The starting design is a 64-residue minibinder that lays its first and third helices against the protein ApaG.

Target sequence: MDEQWQELKGLSVQVSEVLYVPTLEAPEEKPHPFVYFVDIINDSDEQVTLHGRKWVVREHNGETTVLEGDGIVGQRPVLPPKDRYSYNSYHVLAGSGTACGAFYGVTDSGRRVFVAIPEFGMAVPDWV

Starting design: EISFKKLVRIIKQLIRLIFRNNKEIPEEFYDYFMKEIKKADEEELEEMYEVFKEIVKEFQEKLQ

This is the structural model for those sequences.
């Protein structure tokens, strides 16, 4: 399928907080969970339904993990004009790293749109 | 072996996560818990840690 993804003026993402939460269950090889809080802000005149995401997680050791799929935490949020969708989730890392990515959706008019997730850091605290 | 300082830091992160996920809890309770951490002895901190850890454990399925 020919993918013609375009940005939508007024659709943005912010990551408002990142917490290191070491009590979350995590695999032995990636023992450092980071909870991140995301706001997806639709400051446009169009309704957008979000249906997919892509995450690129880069660890300082050089490892890169790409995570992509349908839905956003199991949901397909509908964002009317001048509305927002907020959620939190987590990544598990072997050490410190960064994350970036995109969300994907469709407007009421059928246009395929995407919105970039600004890069954010995930630093294992010094006291660990 | 969790040092006293590590324990305090972990408890604060757990409380922050809980409050971010439960907006119905009044903000003044956040300040209350921060003050209680400062007063707590080691046994009280360990009790707080276990309580908040279990609450967050229940959240983890919802965070995915």
């Amino acid at each position: 399928m020919d993918e013609q993804w375009q940005e939508l003026k007024g659709l943005s993402v912010q990551v408002s907080e990142v917490l290191y939460v070491p009590t979350l269950e995590a695999p032995e090889e990636k023992p450092h969970p980071f909870v991140y809080f995301v706001d997806i802000i639709n400051d446009s005149d169009e309704q957008v339904t979000l249906h997919g995401r892509k995450w690129v997680v880069r660890e300082h050791n050089g490892e890169t993990t790409v995570l992509e799929g349908d839905g956003i935490v199991g949901q397909r949020p509908v964002l009317p004009p001048k509305d927002r969708y907020s959620y939190n989730s987590y990544h598990v890392l072997a050490g410190s790293g960064t994350a970036c990515g995109a969300f994907y959706g469709v407007t009421d008019s059928g246009r395929r749109v995407f919105v970039a997730i600004p890069e954010f850091g995930m630093a294992v605290p010094d006291w660990v | 072996e969790i040092s006293f300082k590590k324990l305090v830091r972990i408890i604060k992160q757990l409380i922050r996560l809980i409050f971010r996920n439960n907006k119905e809890i009044p903000e003044e309770f956040y300040d209350y818990f921060m003050k209680e951490i400062k007063k707590a002895d080691e046994e009280e901190l360990e009790e707080m840690y276990e309580v908040f850890k279990e609450i967050v454990k229940e959240f983890q399925e919802k965070l995915q």

Helix 1 runs from target Trp127, past the loop at Val21 to Thr23, to the strand residues Ser16, Glu17, Leu19, Val35 and Phe37. Helix 3 follows the same target loop through Glu25 and ends beside Asn88 to Tyr90. All structures and binding effects here come from computation, and none is an experimental observation. Each step is compared with the reference, the best design up to that point.

The first step, p.Arg9Trp + p.Asn21Ile + p.Tyr49Asn, is computed to be strongly unfavorable. In the starting design, Arg9 lies against target Trp127, Tyr49 rests on target Thr23, and Asn21 only grazes target Phe37 and Asn88. The variant cannot be placed reliably, so there are no new contacts from which to tell which substitution matters.

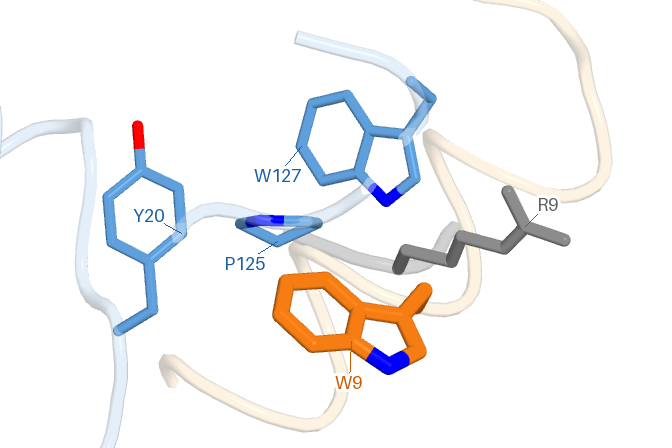
The p.Arg9Trp site near target Tyr20, Pro125 and Trp127, with the old side chain gray, the new one orange and target residues blue. In every panel, a dashed line is a polar contact in that particular model; some don't hold up in repeat predictions, and the text doesn't count them.

With p.Gln13Met + p.Gln60Leu + p.Leu63Phe, the design is a much poorer predicted binder, again without a dependable pose. Binder Gln60 normally hydrogen-bonds to target Tyr90 and the Glu25 backbone, which leucine cannot do. That is a plausible cost, though the changes at Leu63, also beside target Tyr90, and the lightly engaged Gln13 may contribute.

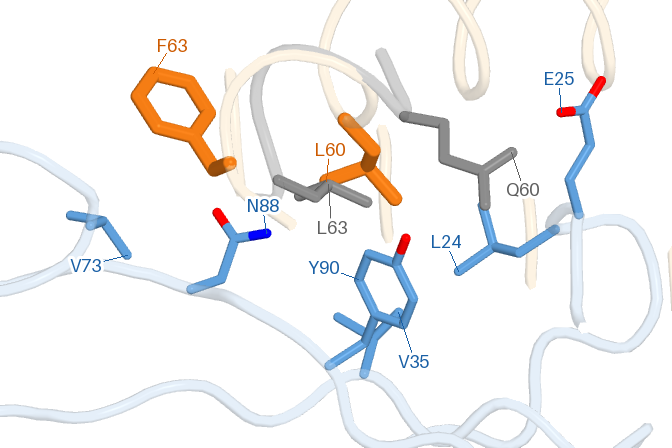
The substitutions p.Leu63Phe and p.Gln60Leu among target Leu24, Glu25, Asn88 and Tyr90.

For p.Ile10Thr + p.Leu14Met + p.Leu17Phe, the predicted effect is large and positive. On helix 1, Thr10 keeps target Pro22 but gives up Trp127, and Met14 stays on target Thr23. Phe17 covers target Val21 and Val35, dropping the leucine's contact with Leu19. Meanwhile, binder Gln13 gains a hydrogen bond to the target Tyr20 backbone and binder Lys5 reaches target Trp127. The helix may simply seat better, but no one substitution can take the credit. This becomes the reference.

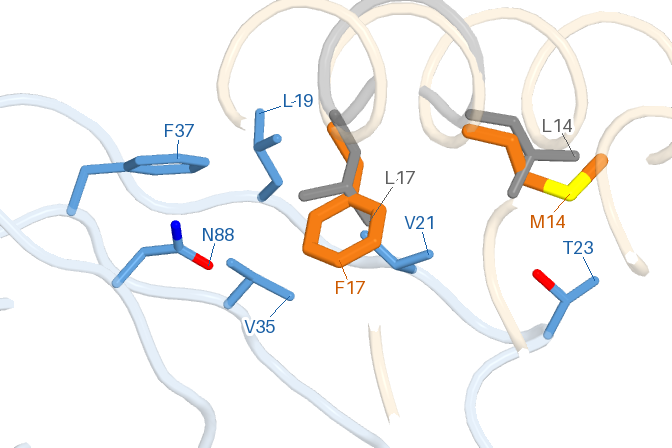
The substitutions p.Leu17Phe and p.Leu14Met beside target Leu19, Val21, Thr23 and Val35.

Next, p.Lys6Ile + p.Lys57Arg + p.Gln60Val ranks far worse, and its placement is uncertain. In the reference, Lys6 leans on target Trp127 and Lys57 forms a salt bridge with target Glu25. Arginine retains that charge, whereas valine cannot make the hydrogen bonds of Gln60, so position 60 is the more natural suspect.

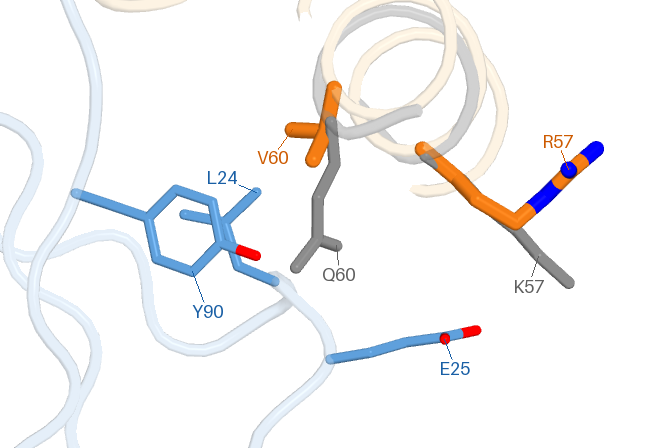
The substitutions p.Gln60Val and p.Lys57Arg near target Leu24, Glu25 and Tyr90, with the variant overlaid on the earlier design's pose.

The combination p.Phe17Lys + p.Asn21Arg + p.Tyr49Ser is predicted to bind far more weakly. No trustworthy pose emerges. Lysine would bring a charge to the nonpolar target Val21 and Val35, which is probably costly. The step also replaces Asn21, by now hydrogen-bonded to target Asn88, and takes the tyrosine ring away from target Thr23.

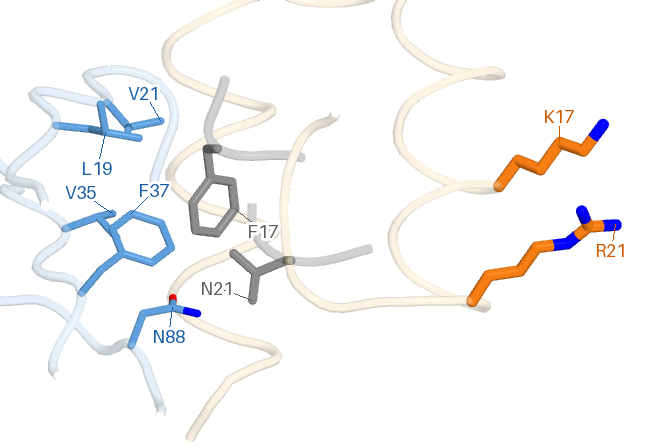
The substitutions p.Phe17Lys and p.Asn21Arg by target Val21, Val35, Phe37 and Asn88, with the variant superposed on the earlier design's pose.

The step p.Arg16Tyr + p.Val56Ala + p.Lys57Asp is computed to be highly unfavorable, leaving the binding mode unresolved. It removes the positive charges paired with target Glu17 and Glu25, and shortens the side chain against target Leu24. Aspartate at 57 may also repel target Glu25.

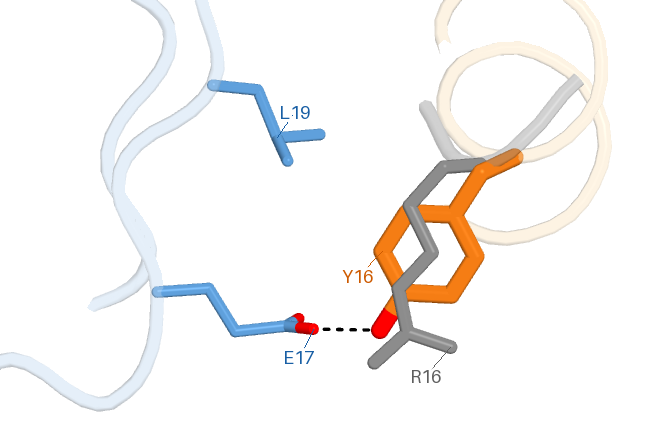
The p.Arg16Tyr site next to target Glu17 and Leu19.

The variant p.Lys6Thr + p.Phe17Leu + p.Arg20Asn ranks worse. Thr6 adds a hydrogen bond to the target Trp127 backbone, and Leu17 still meets target Val21 and Val35. Asn20 stays against target Phe37, but trades the arginine's salt bridge to Glu17 and hydrogen bond to Ser16 for a neutral bond to Glu17. Binder Gln13 also loses its bond to target Tyr20. The weakened polar network could explain the decline.

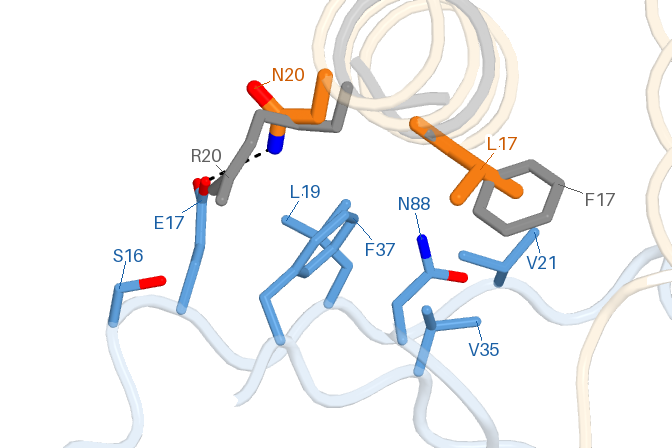
The substitutions p.Phe17Leu and p.Arg20Asn facing target Ser16, Glu17, Val21, Val35 and Phe37.

With p.Phe29Asp + p.Leu63Met, the design is predicted to bind more tightly. Position 29, on helix 2, has no lasting target contact with either residue. Met63 keeps the leucine's contacts with target Asn88 and Tyr90 and adds Ser89, while binder Gln13 picks up target Trp127. A flexible, unbranched side chain may follow this strand better, although an indirect effect of Asp29 is possible. Both substitutions enter the reference.

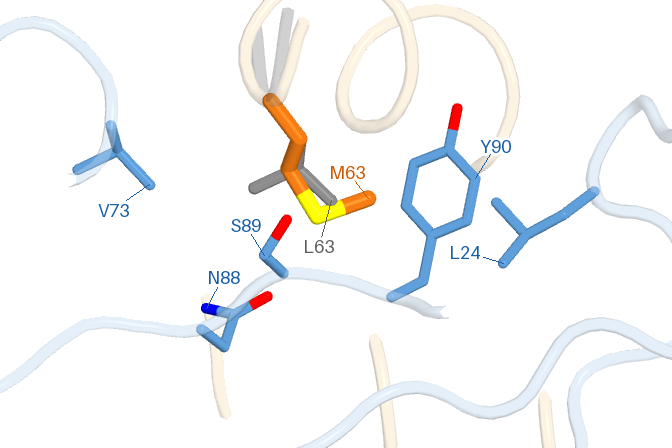
The p.Leu63Met site along target Asn88, Ser89 and Tyr90.

The predicted effect of p.Phe4Leu + p.Arg9Lys + p.Lys57Arg is neutral. Position 4 stays off the interface, and Lys9 meets target Trp127 as arginine does. Arg57 keeps the salt bridge to target Glu25, lies along Leu24 and hydrogen-bonds to the Thr23 backbone. These extra contacts bring no net gain, and the reference stands.

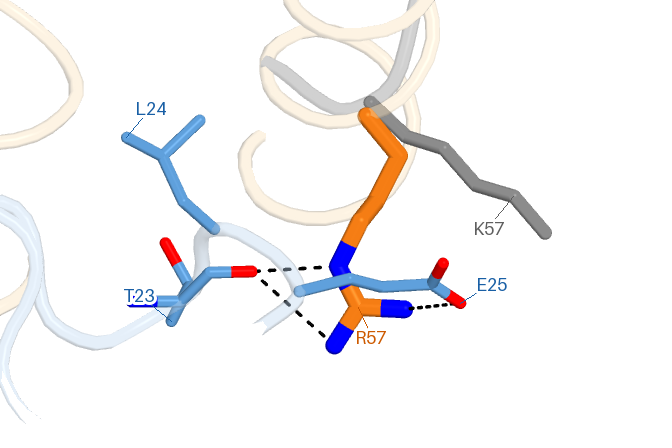
The p.Lys57Arg site beside target Thr23, Leu24 and Glu25.

The step p.Asn21Val + p.Glu24Ser + p.Lys57Arg gives a better predicted binder. Binder Val21 exchanges the hydrogen bond to target Asn88 for nonpolar contact with Phe37, and position 24 remains away from the target. Arg57 again bonds to the target Thr23 backbone and lies against Leu24 and Glu25, now without the salt bridge. Binder Met63 also reaches target Val35. Since Arg57 brought no gain in the previous combination, the valine is an attractive explanation, though it is not isolated. All three are carried forward.

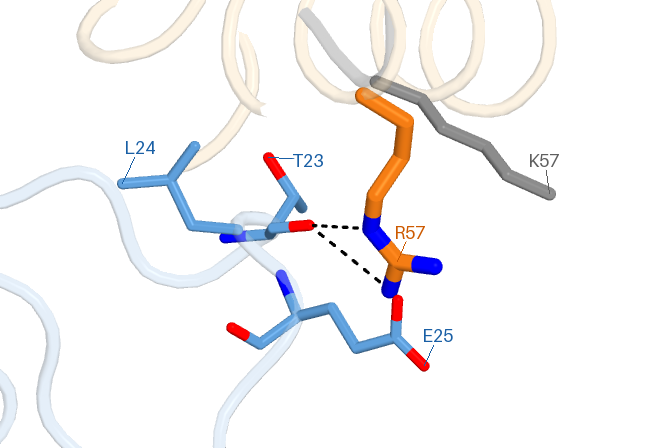
The p.Lys57Arg substitution at the target loop of Thr23, Leu24 and Glu25.

The pair p.Lys5Tyr + p.Arg9Lys ranks about level with the reference and is not kept. Lys5 has no steady contact at this stage, whereas Tyr5 reaches target Trp127, and Lys9 preserves the arginine's contact there. More contact with this tryptophan seems to offer little.

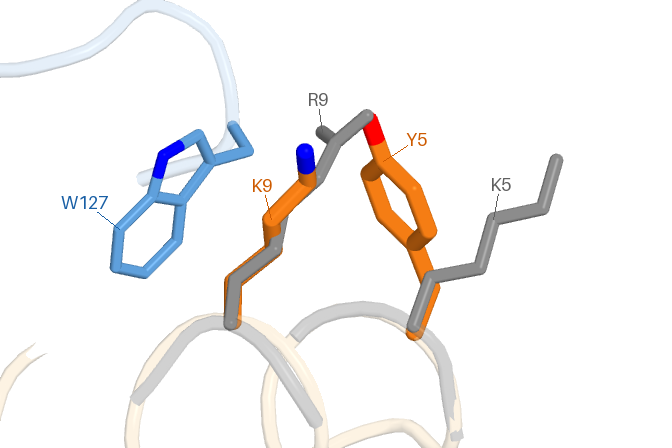
The substitutions p.Arg9Lys and p.Lys5Tyr around target Trp127.

For p.Arg16Lys + p.Arg20Lys + p.Lys53Thr, predicted binding is essentially unchanged, so the reference stays. Lys16 loses the salt bridge to target Glu17 and only brushes Leu19. Lys20 drops the bond to target Ser16 but keeps the Glu17 salt bridge and the Phe37 contact, and Thr53 still touches target Thr23. One positive partner for target Glu17 may be enough.

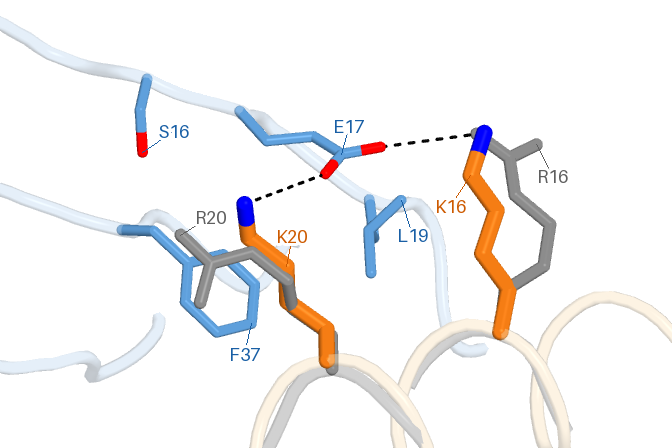
The substitutions p.Arg20Lys and p.Arg16Lys near target Ser16, Glu17, Leu19 and Phe37.

The step p.Lys53Leu + p.Gln60Phe has a large negative predicted effect. Leu53 maintains contact with target Thr23. Phe60 still lies against target Leu24 and Tyr90, but the hydrogen bonds to Tyr90 and the Glu25 backbone disappear. Along helix 3, Val56 loses target Leu24, Arg57 loses target Glu25 and Met63 loses target Val35. Despite new contacts elsewhere, this suggests that the glutamine helps hold the helix in position.

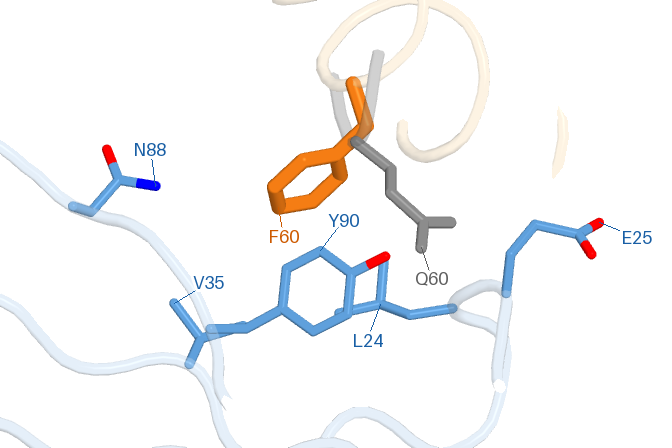
The p.Gln60Phe site among target Leu24, Glu25 and Tyr90.

With p.Lys6Arg + p.Gln60Val + p.Gln64Trp, the design ranks far worse. Arg6 extends from target Trp127 to Val128, but Val60 retains only target Leu24, and Trp64 merely skims target Ser89. Both glutamines' hydrogen bonds to target Tyr90 are gone, as is the bond to the Glu25 backbone, and binder Arg57 and Met63 lose contacts too. The end of helix 3 appears to lose its polar anchoring.

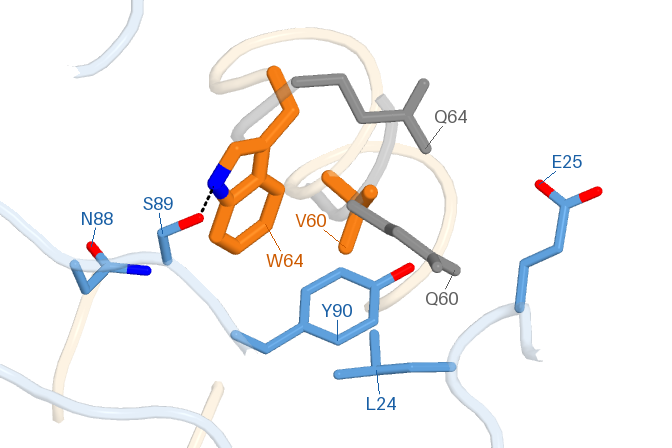
The substitutions p.Gln60Val and p.Gln64Trp by target Leu24, Glu25, Ser89 and Tyr90.

The combination p.Arg9Lys + p.Phe17Leu + p.Glu43Lys is computed to be neutral and is not adopted. Lys9 stays on target Trp127, and position 43 is outside the interface. Leu17 touches target Leu19 and Phe37 as well as Val21 and Val35. Leucine therefore looks adequate here, which points toward the other substitutions in the earlier decline involving p.Phe17Leu.

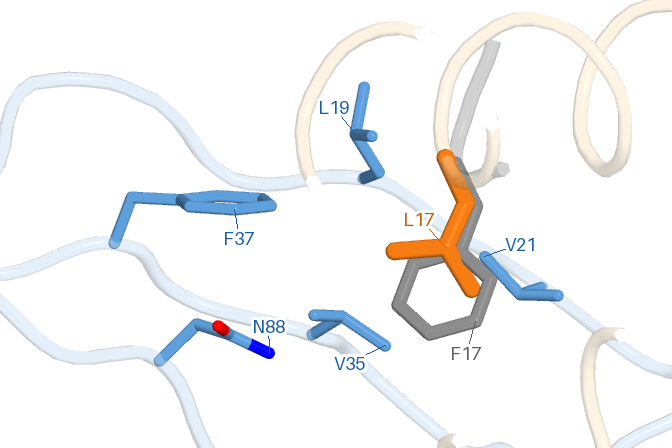
The p.Phe17Leu site over target Leu19, Val21, Val35 and Phe37.

The pair p.Met14Thr + p.Met63Val is predicted to bind much more weakly. Thr14 adds a hydrogen bond to target Thr23, although binder Lys53 and Arg57 lose their hold on that residue. In the reference, Met63 spans target Leu24, Val35, Asn88, Ser89 and Tyr90, with a backbone hydrogen bond to Ser89. Val63 reaches only Tyr90, so it is probably too short for the site.

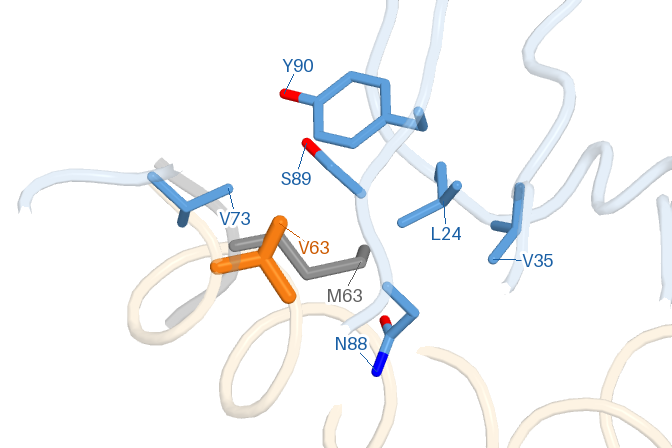
The p.Met63Val site amid target Leu24, Val35, Asn88, Ser89 and Tyr90.

The variant p.Gln13Ser + p.Phe17Ile + p.Gln64Asn is a poorer predicted binder. Ser13 preserves the bond to the target Tyr20 backbone but loses Trp127. Ile17 keeps target Val21 and Val35 and adds Leu19. Asn64, a carbon shorter than glutamine, no longer hydrogen-bonds to target Tyr90. The reduced reach at 13 and 64 may be responsible.

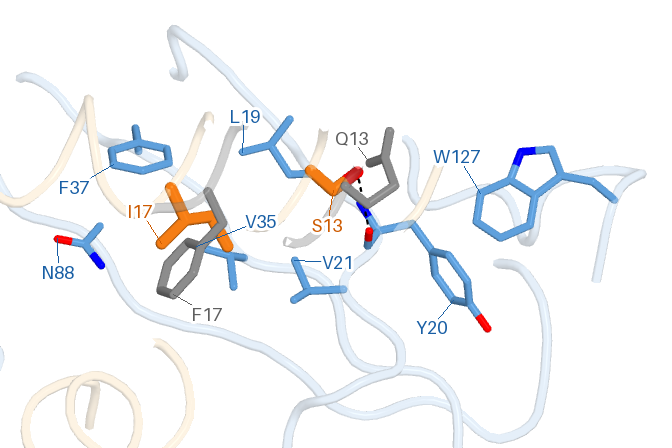
The substitutions p.Phe17Ile and p.Gln13Ser near target Leu19, Tyr20, Val21, Val35 and Trp127.

For p.Arg16Gly + p.Phe17His + p.Arg20Glu, the predicted effect is strongly negative, and no reliable complex is obtained. Target Glu17 would lose both salt-bridge partners and face a like charge. Histidine also brings polarity to target Val21 and Val35, and glycine may weaken helix 1. Any of these could contribute.

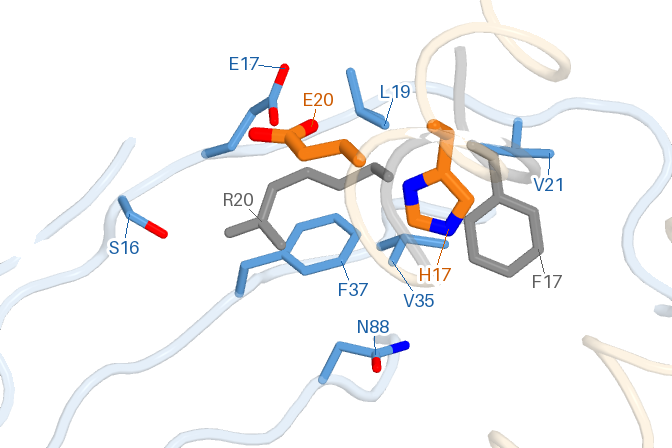
The substitutions p.Phe17His and p.Arg20Glu by target Ser16, Glu17, Val21 and Val35, with the variant overlaid on the earlier design's pose.

The step p.Lys62His + p.Met63Tyr is computed to be unfavorable. Neither residue at 62 engages the target steadily. Tyr63 hydrogen-bonds to target Asn88 and remains against Ser89 and Tyr90, but loses Leu24, Val35 and the backbone bond to Ser89. The rigid ring seems to fit this partly nonpolar site less well than methionine.

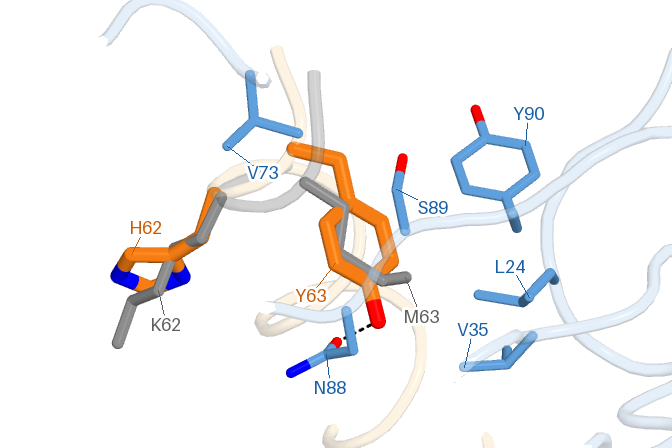
The substitutions p.Met63Tyr and p.Lys62His near target Leu24, Val35, Asn88, Ser89 and Tyr90.

The best design overall carries p.Ile10Thr + p.Leu14Met + p.Leu17Phe + p.Asn21Val + p.Glu24Ser + p.Phe29Asp + p.Lys57Arg + p.Leu63Met. It ranks far better than the start, and its interface is predicted with confidence.

Final design: EISFKKLVRTIKQMIRFIFRVNKSIPEEDYDYFMKEIKKADEEELEEMYEVFKEIVREFQEKMQ

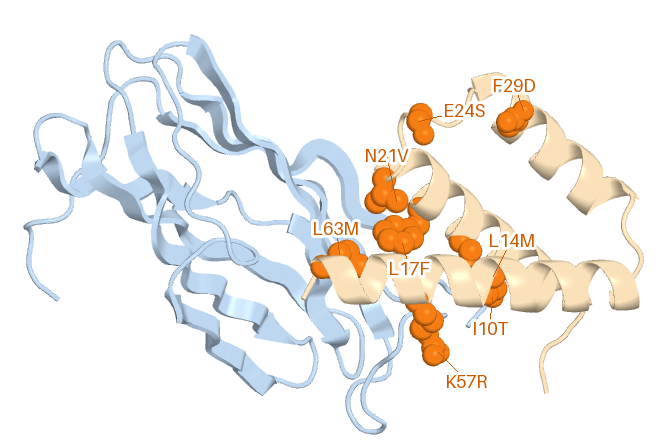
The whole final complex, with the target pale blue, the binder pale orange and side chains that differ from the start as orange spheres.

Since substitutions always come in groups, preferences at single positions remain inferences. On helix 1, the predictions favor a hydrophobic residue at 17, phenylalanine or leucine, over target Val21 and Val35, and a positive residue at 20 for target Glu17. The best design surrounds these with Thr10 and Met14 on the target loop, Gln13 bonded to the target Tyr20 backbone, and binder Val21 against target Phe37. Position 9 accepts arginine or lysine.

On helix 3, the predictions favor glutamine at 60 and 64 for hydrogen bonds to target Tyr90, with Gln60 also holding the target Glu25 backbone. They favor a long, flexible methionine at 63, arginine or lysine at 57, and keeping Tyr49 against target Thr23. They argue against acidic residues facing target Glu17 or Glu25, polar residues at 17, and a short or aromatic residue at 63. Most consistently, they disfavor a hydrophobic replacement for Gln60, since every variant with one ranks far worse.